Designing a nanobody against a transglycosylase SLT domain-containing protein

Target, a transglycosylase SLT domain-containing protein from Gammaproteobacteria: MKKLLLTIALISTNASAFCFEEAGRVFDVNPKLLKAIAFTESSMNPSAFNDKNRNGTADYGLMQINSTWFERLEAKGISRDVVINDPCTNVFVGAWILAQNFETSGETWLSVGAYNAGYSNRTEKARQKYIGIVQTNLARLNE

Starting nanobody, numbered sequentially along its chain: DVQLQASGGGSVQAGGSLRLSCVASQNIQSLLAMGWYRQVPGSQRERVALIVGQWPFYAGSVEGRFTISRDNAKNSIYLQMNNLKPEDSAVYYCRAVRSQPYWGQGTQVTVSS

Modelled complex:
């Protein structure tokens, strides 16, 4: 119930319990794009969990935050428990990761695809497939 | 409306330090986020550092050199900028987010080699 939880609770009392609009405003990313990514990653399930990655890592929540981020997030004061269990925080972290990709490779579909598949030539097919799914979900949100 | 007053800019040699300040007209505890953006003429404003609640976030180019902090009693945030480089030269803008973003006036930072 510390200062962190109070701040997140204040954010999450808006009509959007998952904070896509808030995270979009804070990190300068399109909130509909964040929603499309959440649909792609988790089918909008805040309890989604994937432990089948070949490298032994796991993915958590609406935005499927990979466990390799937890050390850096804990250094900022963001515990893994909050990332896993608070959907609003999960979305904020996902928006931050996407914003970092935009800093690296611009506001491009490459940057969106890298959210899931990184930038390696080896992952090009996976990246393009992911981009296509996100684009489909984004188009449906614009209907 | 949230009004923001930024200050602390100036000229410094490469390797030097500056501390920017931003005072808000309202209680900063009610804001979603505050932070610093910078802009070089002819470019888009770029995010430098944000504080979301008490969580700091930095652009990769400044991480490890810049530190954002807040002082609730003074309704202020600060940006401590260490080991400044010529590429850090820009107009720095304070930003606050509630239901929408609000911007302060810029303060010029000039780093000479």
């Amino acid at each position: 119930m510390k200062k962190l939880l109070l701040t997140i609770a204040l954010i999450s009392t808006n009509a959007s319990a998952f904070c896509f609009e808030e995270a979009g405003r804070v990190f300068d990313v399109n909130p509909k794009l964040l929603k499309a990514i959440a649909f792609t990653e988790s089918s909008m399930n805040p309890s989604a969990f994937n432990d089948k990655n070949r490298n032994g890592t796991a993915d958590y929540g609406l935005m499927q935050i990979n466990s390799t981020w937890f050390e850096r997030l804990e250094a900022k004061g963001i515990s893994r428990d909050v990332v896993i269990n608070d959907p609003c925080t999960n979305v904020f972290v996902g928006a931050w990761i996407l914003a970092q990709n935009f800093e690296t490779s611009g506001e491009t579909w490459l940057s969106v695809g890298a959210y899931n598949a990184g930038y390696s030539n080896r992952t090009e097919k996976a990246r393009q497939k992911y981009i296509g799914i996100v684009q489909t979900n984004l188009a449906r949100l614009n209907e | 409306d949230v009004q923001l007053q930024a200050s602390g800019g100036g000229s410094v040699q490469a390797g030097g330090s500056l501390r920017l300040s931003c005072v808000a007209s309202q209680n900063i505890q009610s804001l979603l986020a505050m932070g610093w953006y910078r802009q070089v003429p002819g470019s888009q404003r770029e995010r430098v550092a944000l504080i979301v609640g008490q969580w700091p976030f930095y652009a990769g180019s400044v991480e490890g050199r810049f530190t954002i902090s807040r002082d609730n009693a003074k309704n202020s945030i600060y940006l401590q900028m260490n080991n400044l480089k010529p590429e850090d030269s820009a107009v720095y803008y304070c930003r606050a987010v509630r239901s929408q973003p609000y911007w302060g006036q810029g303060t010029q930072v000039t780093v000479s080699s």

All structures and binding effects here are computational predictions, not measurements.

Q: In the first step, is the nanobody swap Q100Y predicted to undermine what the starting design does well against the target?

A: Yes, it undermines it. Q100, in the binder's CDR3 loop, only grazes the target's R25, and tyrosine finds no steady contact at all. So small a change hardly explains the decline. The start remains the running best.

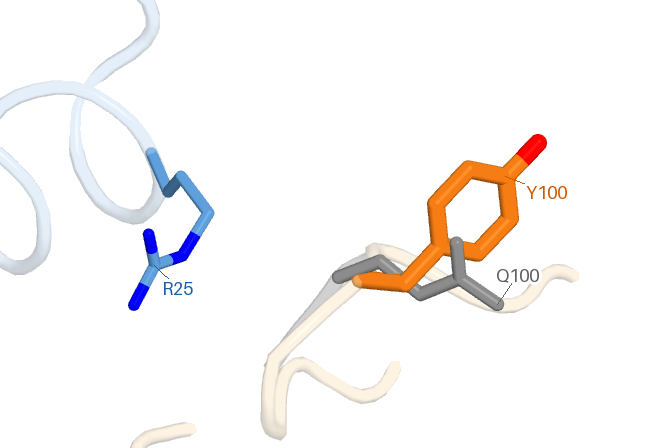
Q100Y near target R25, with the old side chain gray, the new one orange and target residues blue. The close-ups each come from a single predicted structure, whose polar contacts are dashed; the discussion ignores those that don't recur across predictions.

Q: Any predicted binding penalty from P56Y?

A: Yes, a penalty. The backbone of P56, in CDR2, hydrogen-bonds to target K76, whereas tyrosine merely brushes that residue. Binder Y37, L50 and F57 also lose some packing, which suggests that proline's rigid ring helps position the loop.

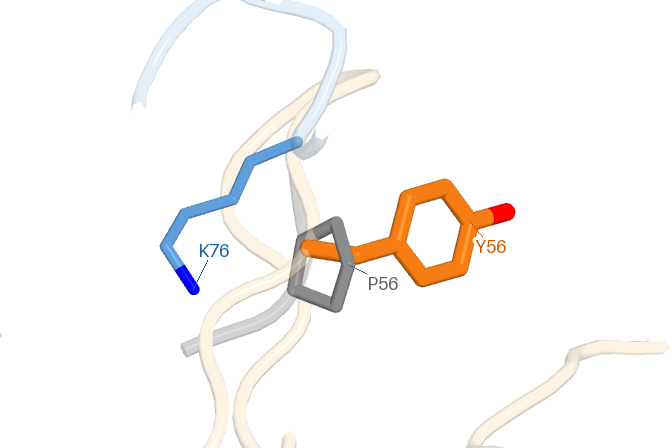
P56Y beside target K76.

Q: In modelled binding, is the G53I and S99D variant an improvement or a regression over the running best?

A: An improvement, and both swaps carry forward. Position 53 in CDR2 has no steady contact before or after, and CDR3 position 99 trades a backbone hydrogen bond to target R25 for a faint touch. Binder V52, however, gains packing on target V26 and F27. That snugger fit may be the reason, though neither swap can be credited alone.

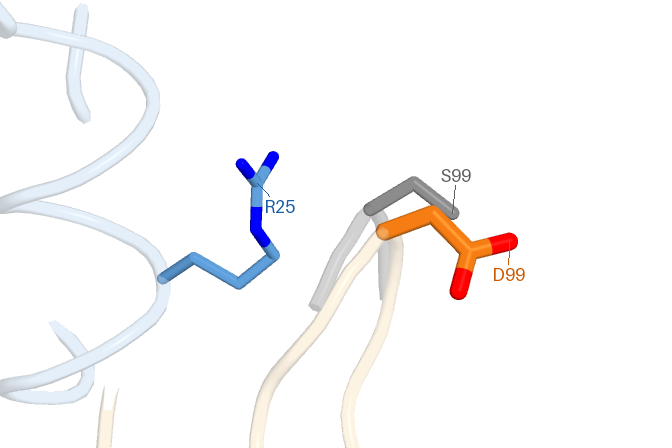
S99D beside target R25.

Q: State whether P56W with F57A is predicted to be favourable or unfavourable for binding.

A: Strongly unfavourable, with no reliable binding pose. In CDR2, P56 hydrogen-bonds to target K76 while F57 lies against target F27, K76 and W96. Alanine cannot fill that largely aromatic patch and tryptophan may distort the loop, but their effects cannot be separated.

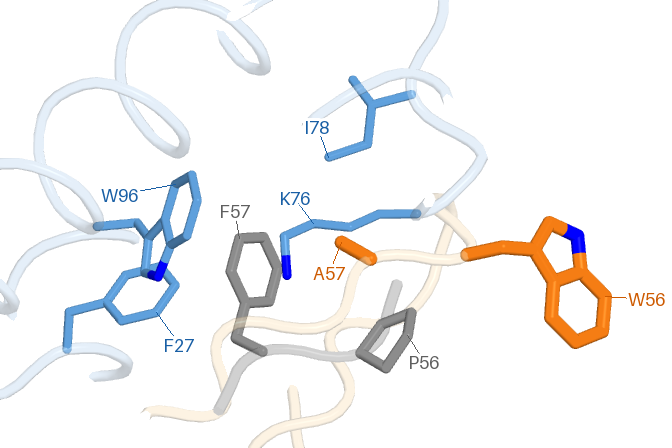
P56W and F57A laid onto the earlier design's pose, with target F27, K76, I78 and W96.

Q: Tell me whether the L50W and W55L variant is expected to gain or lose affinity.

A: It loses a great deal of predicted affinity, and its placement becomes uncertain. In the running best, CDR2's L50 rests on target F27, and W55 covers target G77, I78 and T89. Crowding at the first site, lost coverage at the second, or both could be responsible.

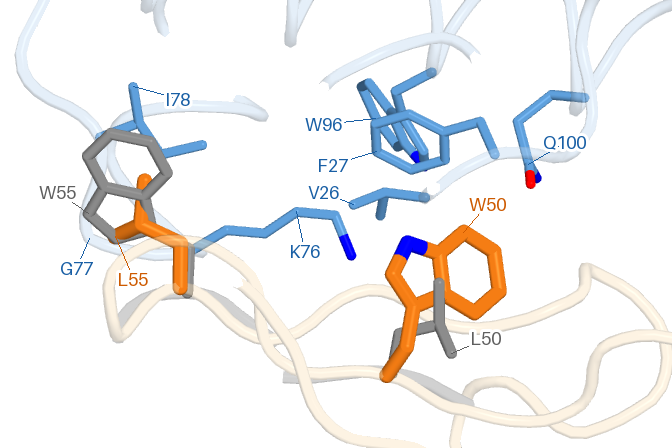
L50W and W55L with target V26, F27, K76, G77, I78, W96 and Q100.

Q: Is V97M predicted to undermine what the running best already does well?

A: Yes, severely, leaving no convincing complex. V97 in CDR3 nestles against target R25 and V26. Methionine is also hydrophobic but longer and more flexible, so the site seems to prefer something compact.

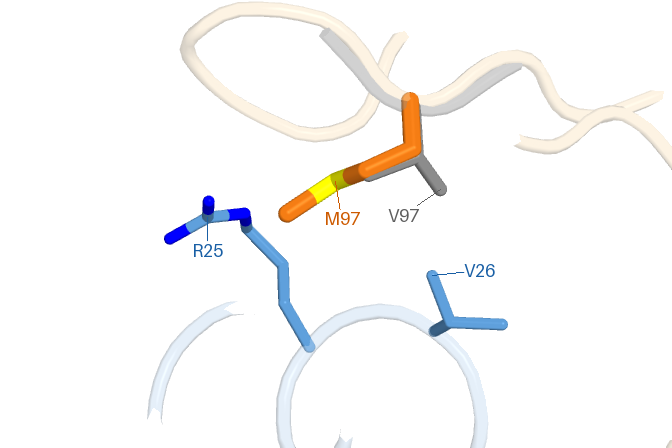
V97M laid onto the earlier design's pose, with target R25 and V26.

Q: Any computed binding penalty from L50I with R95M?

A: Yes, a large one, and no dependable pose. R95 in CDR3 hydrogen-bonds to the backbone of target R25 and V26 and forms a salt bridge with target D28. Methionine can do neither, making it a plausible culprit, although isoleucine may also upset the fit of position 50 on target F27.

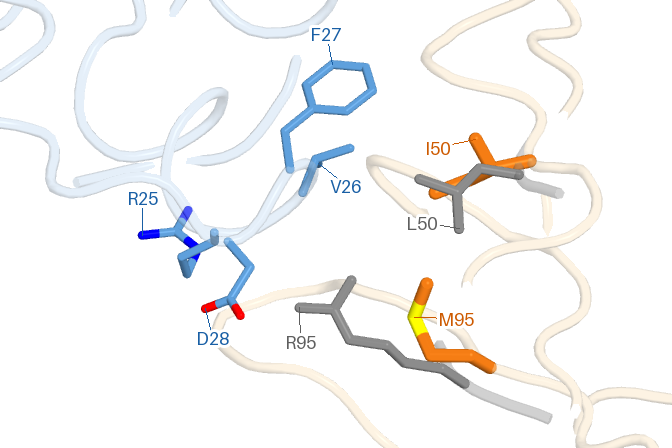
L50I and R95M with target R25, V26, F27 and D28.

Q: In predicted binding, is the P56A variant an improvement or a regression?

A: A regression. The backbone hydrogen bond to target K76 dwindles to a slight touch, and binder V52 slips off target F27. Since small alanine and large tyrosine both fall short, proline's constraint on the backbone probably matters more than size.

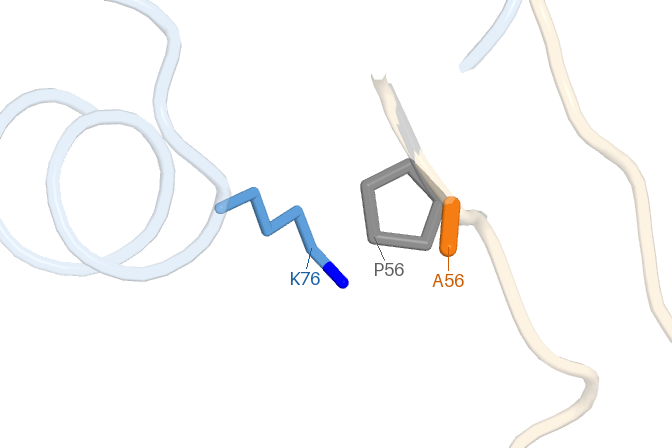
P56A beside target K76.

Q: State whether W55Q is computed to be favourable or unfavourable for binding.

A: Highly unfavourable, with no trustworthy placement on the target. Tryptophan spreads its flat rings over target G77, I78 and T89, and a slender, polar glutamine presumably cannot replace that surface. This swap comes alone, so it shows that W55 matters in its own right.

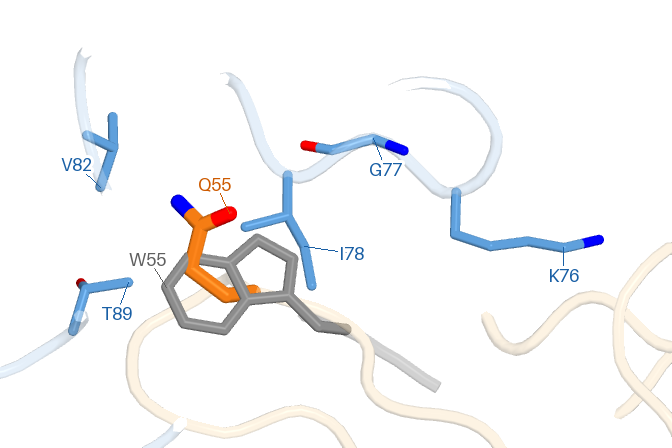
W55Q with target K76, G77, I78, V82 and T89.

Q: Tell me whether the W55V and Q100D variant gains or loses modelled affinity.

A: It loses heavily in the model. Valine packs on target K76 and I78 but gives up tryptophan's contacts with G77 and T89. Binder position 100 loses its faint touch on target R25, and binder V97 stops packing there too. The result fits a need for a broad side chain at 55, though Q100D may contribute.

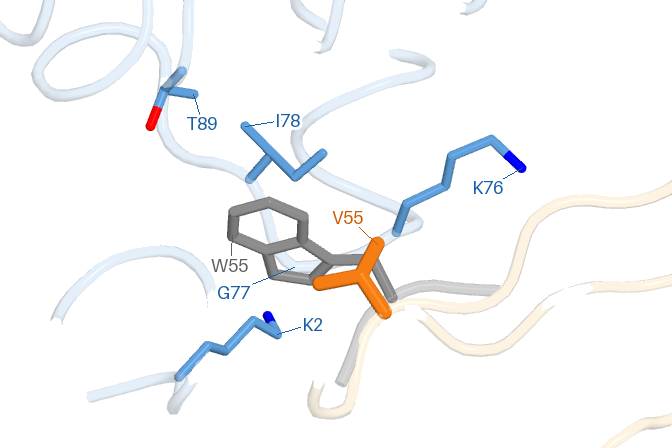
W55V with target K2, K76, G77, I78 and T89.

Q: Are V52L and R98T together predicted to undermine the running best?

A: Yes, badly, and no clear pose emerges. V52 in CDR2 sits among the target's hydrophobic V26, F27 and F92, while R98 in CDR3 only skims target R25. Leucine adds bulk and threonine removes a charge, but this step cannot show which matters.

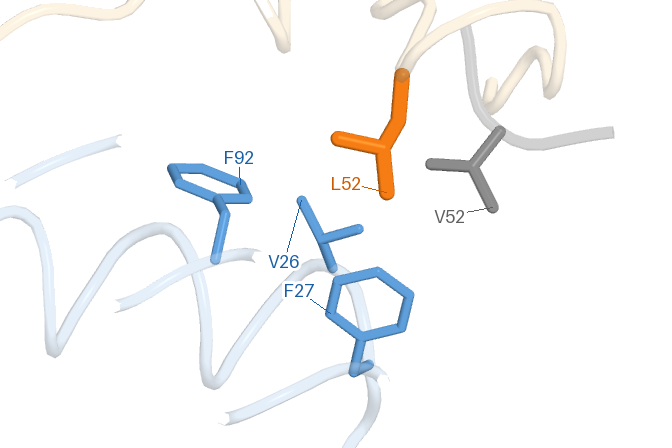
V52L with target V26, F27 and F92.

Q: Any predicted binding penalty from P101K?

A: None; it's a bonus, and the swap joins the running best. Like proline, lysine at this CDR3 position packs on target R25, and its positive tip adds a salt bridge to target D28. That pairing plausibly outweighs the packing that binder R47 loses on target F27.

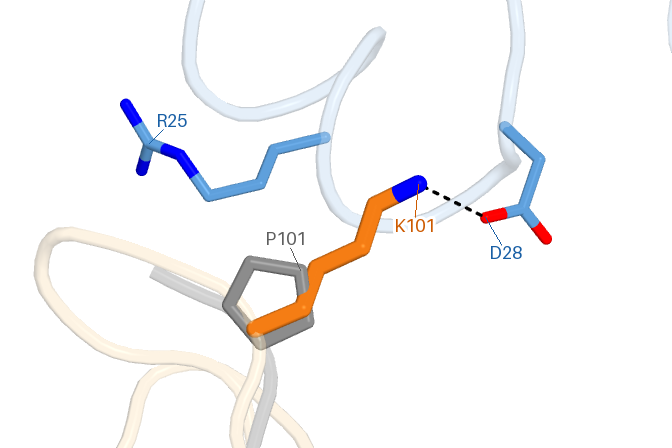
P101K with target R25 and D28.

Q: In computed binding, is the V52L and I53K variant an improvement or a regression?

A: An improvement, so both swaps are kept. Leucine holds on to target V26 and F92 but not F27. Isoleucine 53, which by now touches target I8, becomes a lysine with no steady partner. These contacts do not explain the gain. Leucine is evidently acceptable here, so its earlier setback may reflect R98T or the different sequence around it.

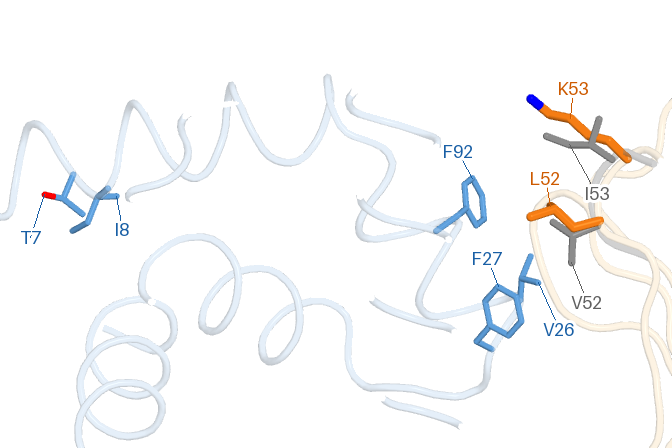
V52L and I53K with target T7, I8, V26, F27 and F92.

Q: State whether R98Q is expected to be favourable or unfavourable for binding.

A: Neither; it looks neutral, and R98 stays. This CDR3 position now hydrogen-bonds to target R25 through its own backbone, which glutamine does equally well. The positive charge appears dispensable.

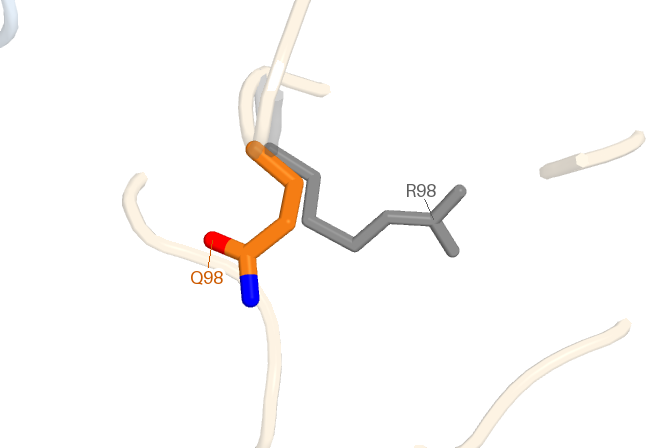
R98Q, with no target residue close enough to be drawn.

Q: Tell me whether the L32F variant gains or loses predicted affinity.

A: It loses predicted affinity. L32 in CDR1 fits against target E22, V26 and F92, whereas phenylalanine keeps only E22. The rigid ring probably cannot settle into the hydrophobic space that leucine reaches.

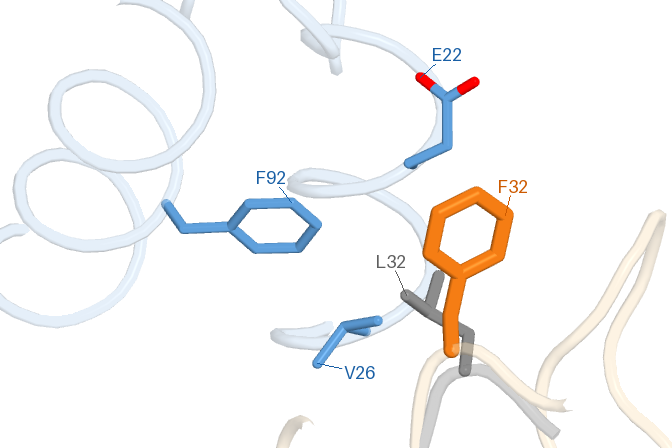
L32F with target E22, V26 and F92.

Q: Are D99S and K101P together predicted to undermine the running best?

A: No, the variant keeps pace, and the running best is unchanged. Both swaps restore starting residues. Serine retains the backbone hydrogen bond that D99 now makes to target R25. Proline drops the salt bridge to target D28 and only brushes R25, while binder R98 loses its hydrogen bond. The contacts do not explain the tie, but K101 seems inessential in this setting.

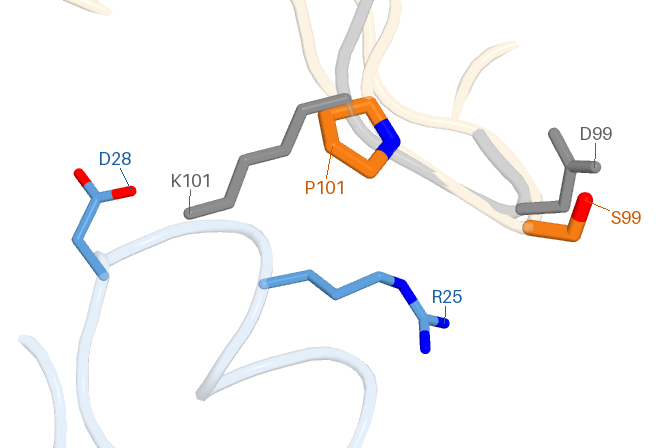
D99S and K101P with target R25 and D28.

Q: Any modelled binding penalty from L50W with V97D?

A: Yes, a steep one, with no credible binding arrangement. L50 packs on target V26 and F27, where tryptophan may be too large. V97 packs on target R25, and aspartate, despite a charge opposite to arginine's, offers little nonpolar surface. Either swap could be responsible.

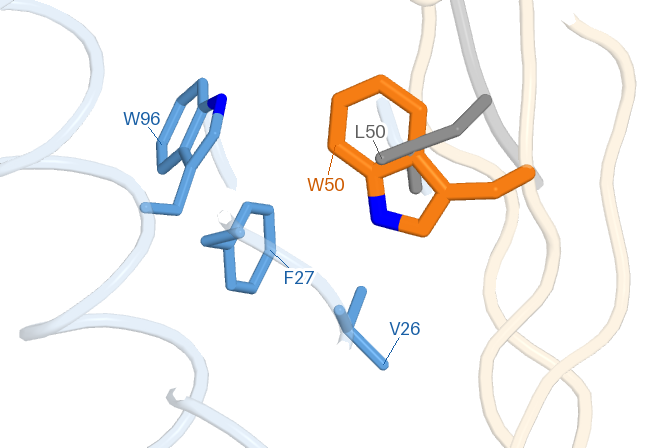
L50W with target V26, F27 and W96.

Q: In predicted binding, is the L52F and V97I variant an improvement or a regression?

A: A regression. Phenylalanine keeps target F92 but loses V26, while isoleucine adds V26 to its contact with R25. Binder E63 gains a salt bridge to target K76, but binder L32 leaves target F92, P56 stops packing on K76, and R95 loses its hydrogen bond to the R25 backbone. The added bulk may shift the whole fit, though neither swap is isolated.

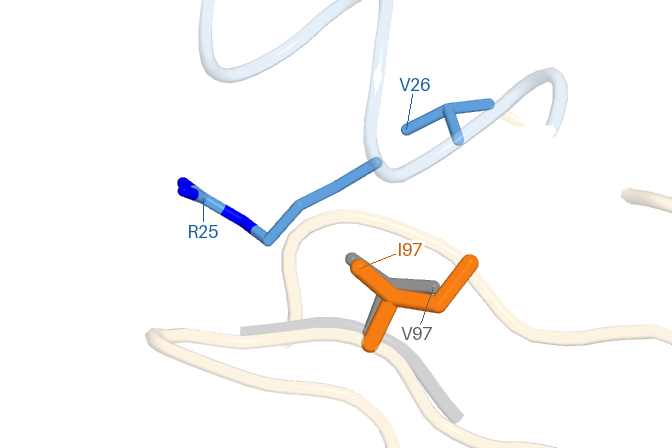
V97I with target R25 and V26.

The overall best design carries V52L, G53K, S99D and P101K, and is predicted to bind far better than the start, with a confidently modelled interface: DVQLQASGGGSVQAGGSLRLSCVASQNIQSLLAMGWYRQVPGSQRERVALILKQWPFYAGSVEGRFTISRDNAKNSIYLQMNNLKPEDSAVYYCRAVRDQKYWGQGTQVTVSS

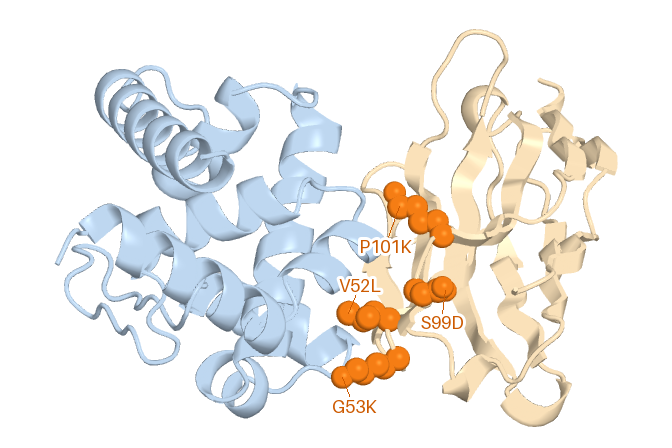
The final complex, with the target pale blue, the binder pale orange and side chains that differ from the start as orange spheres.

The predictions favour a binder that covers the target's V26, F27 and F92 with moderately sized aliphatic side chains, here L32, L50 and L52, with compact V97 against target R25. They favour broad aromatics further along CDR2, with W55 over target G77, I78 and T89 and F57 against target F27, K76, I78 and W96. Between these, binder P56 supports the backbone hydrogen bond to target K76.

Around target D28, the modelled interface uses positive charges and hydrogen-bond donors: binder R95, which also holds the backbone of target R25 and V26, along with R47, Y37 and the less essential K101. Binder positions 98 and 99 meet target R25 through their backbones and tolerate some substitutions.

The predictions argue against shrinking W55, replacing P56, or introducing phenylalanine at 32, methionine at 97 or tyrosine at 100. Changes to L50, F57 and R95 and phenylalanine at 52 also look risky, although that evidence comes only from paired swaps.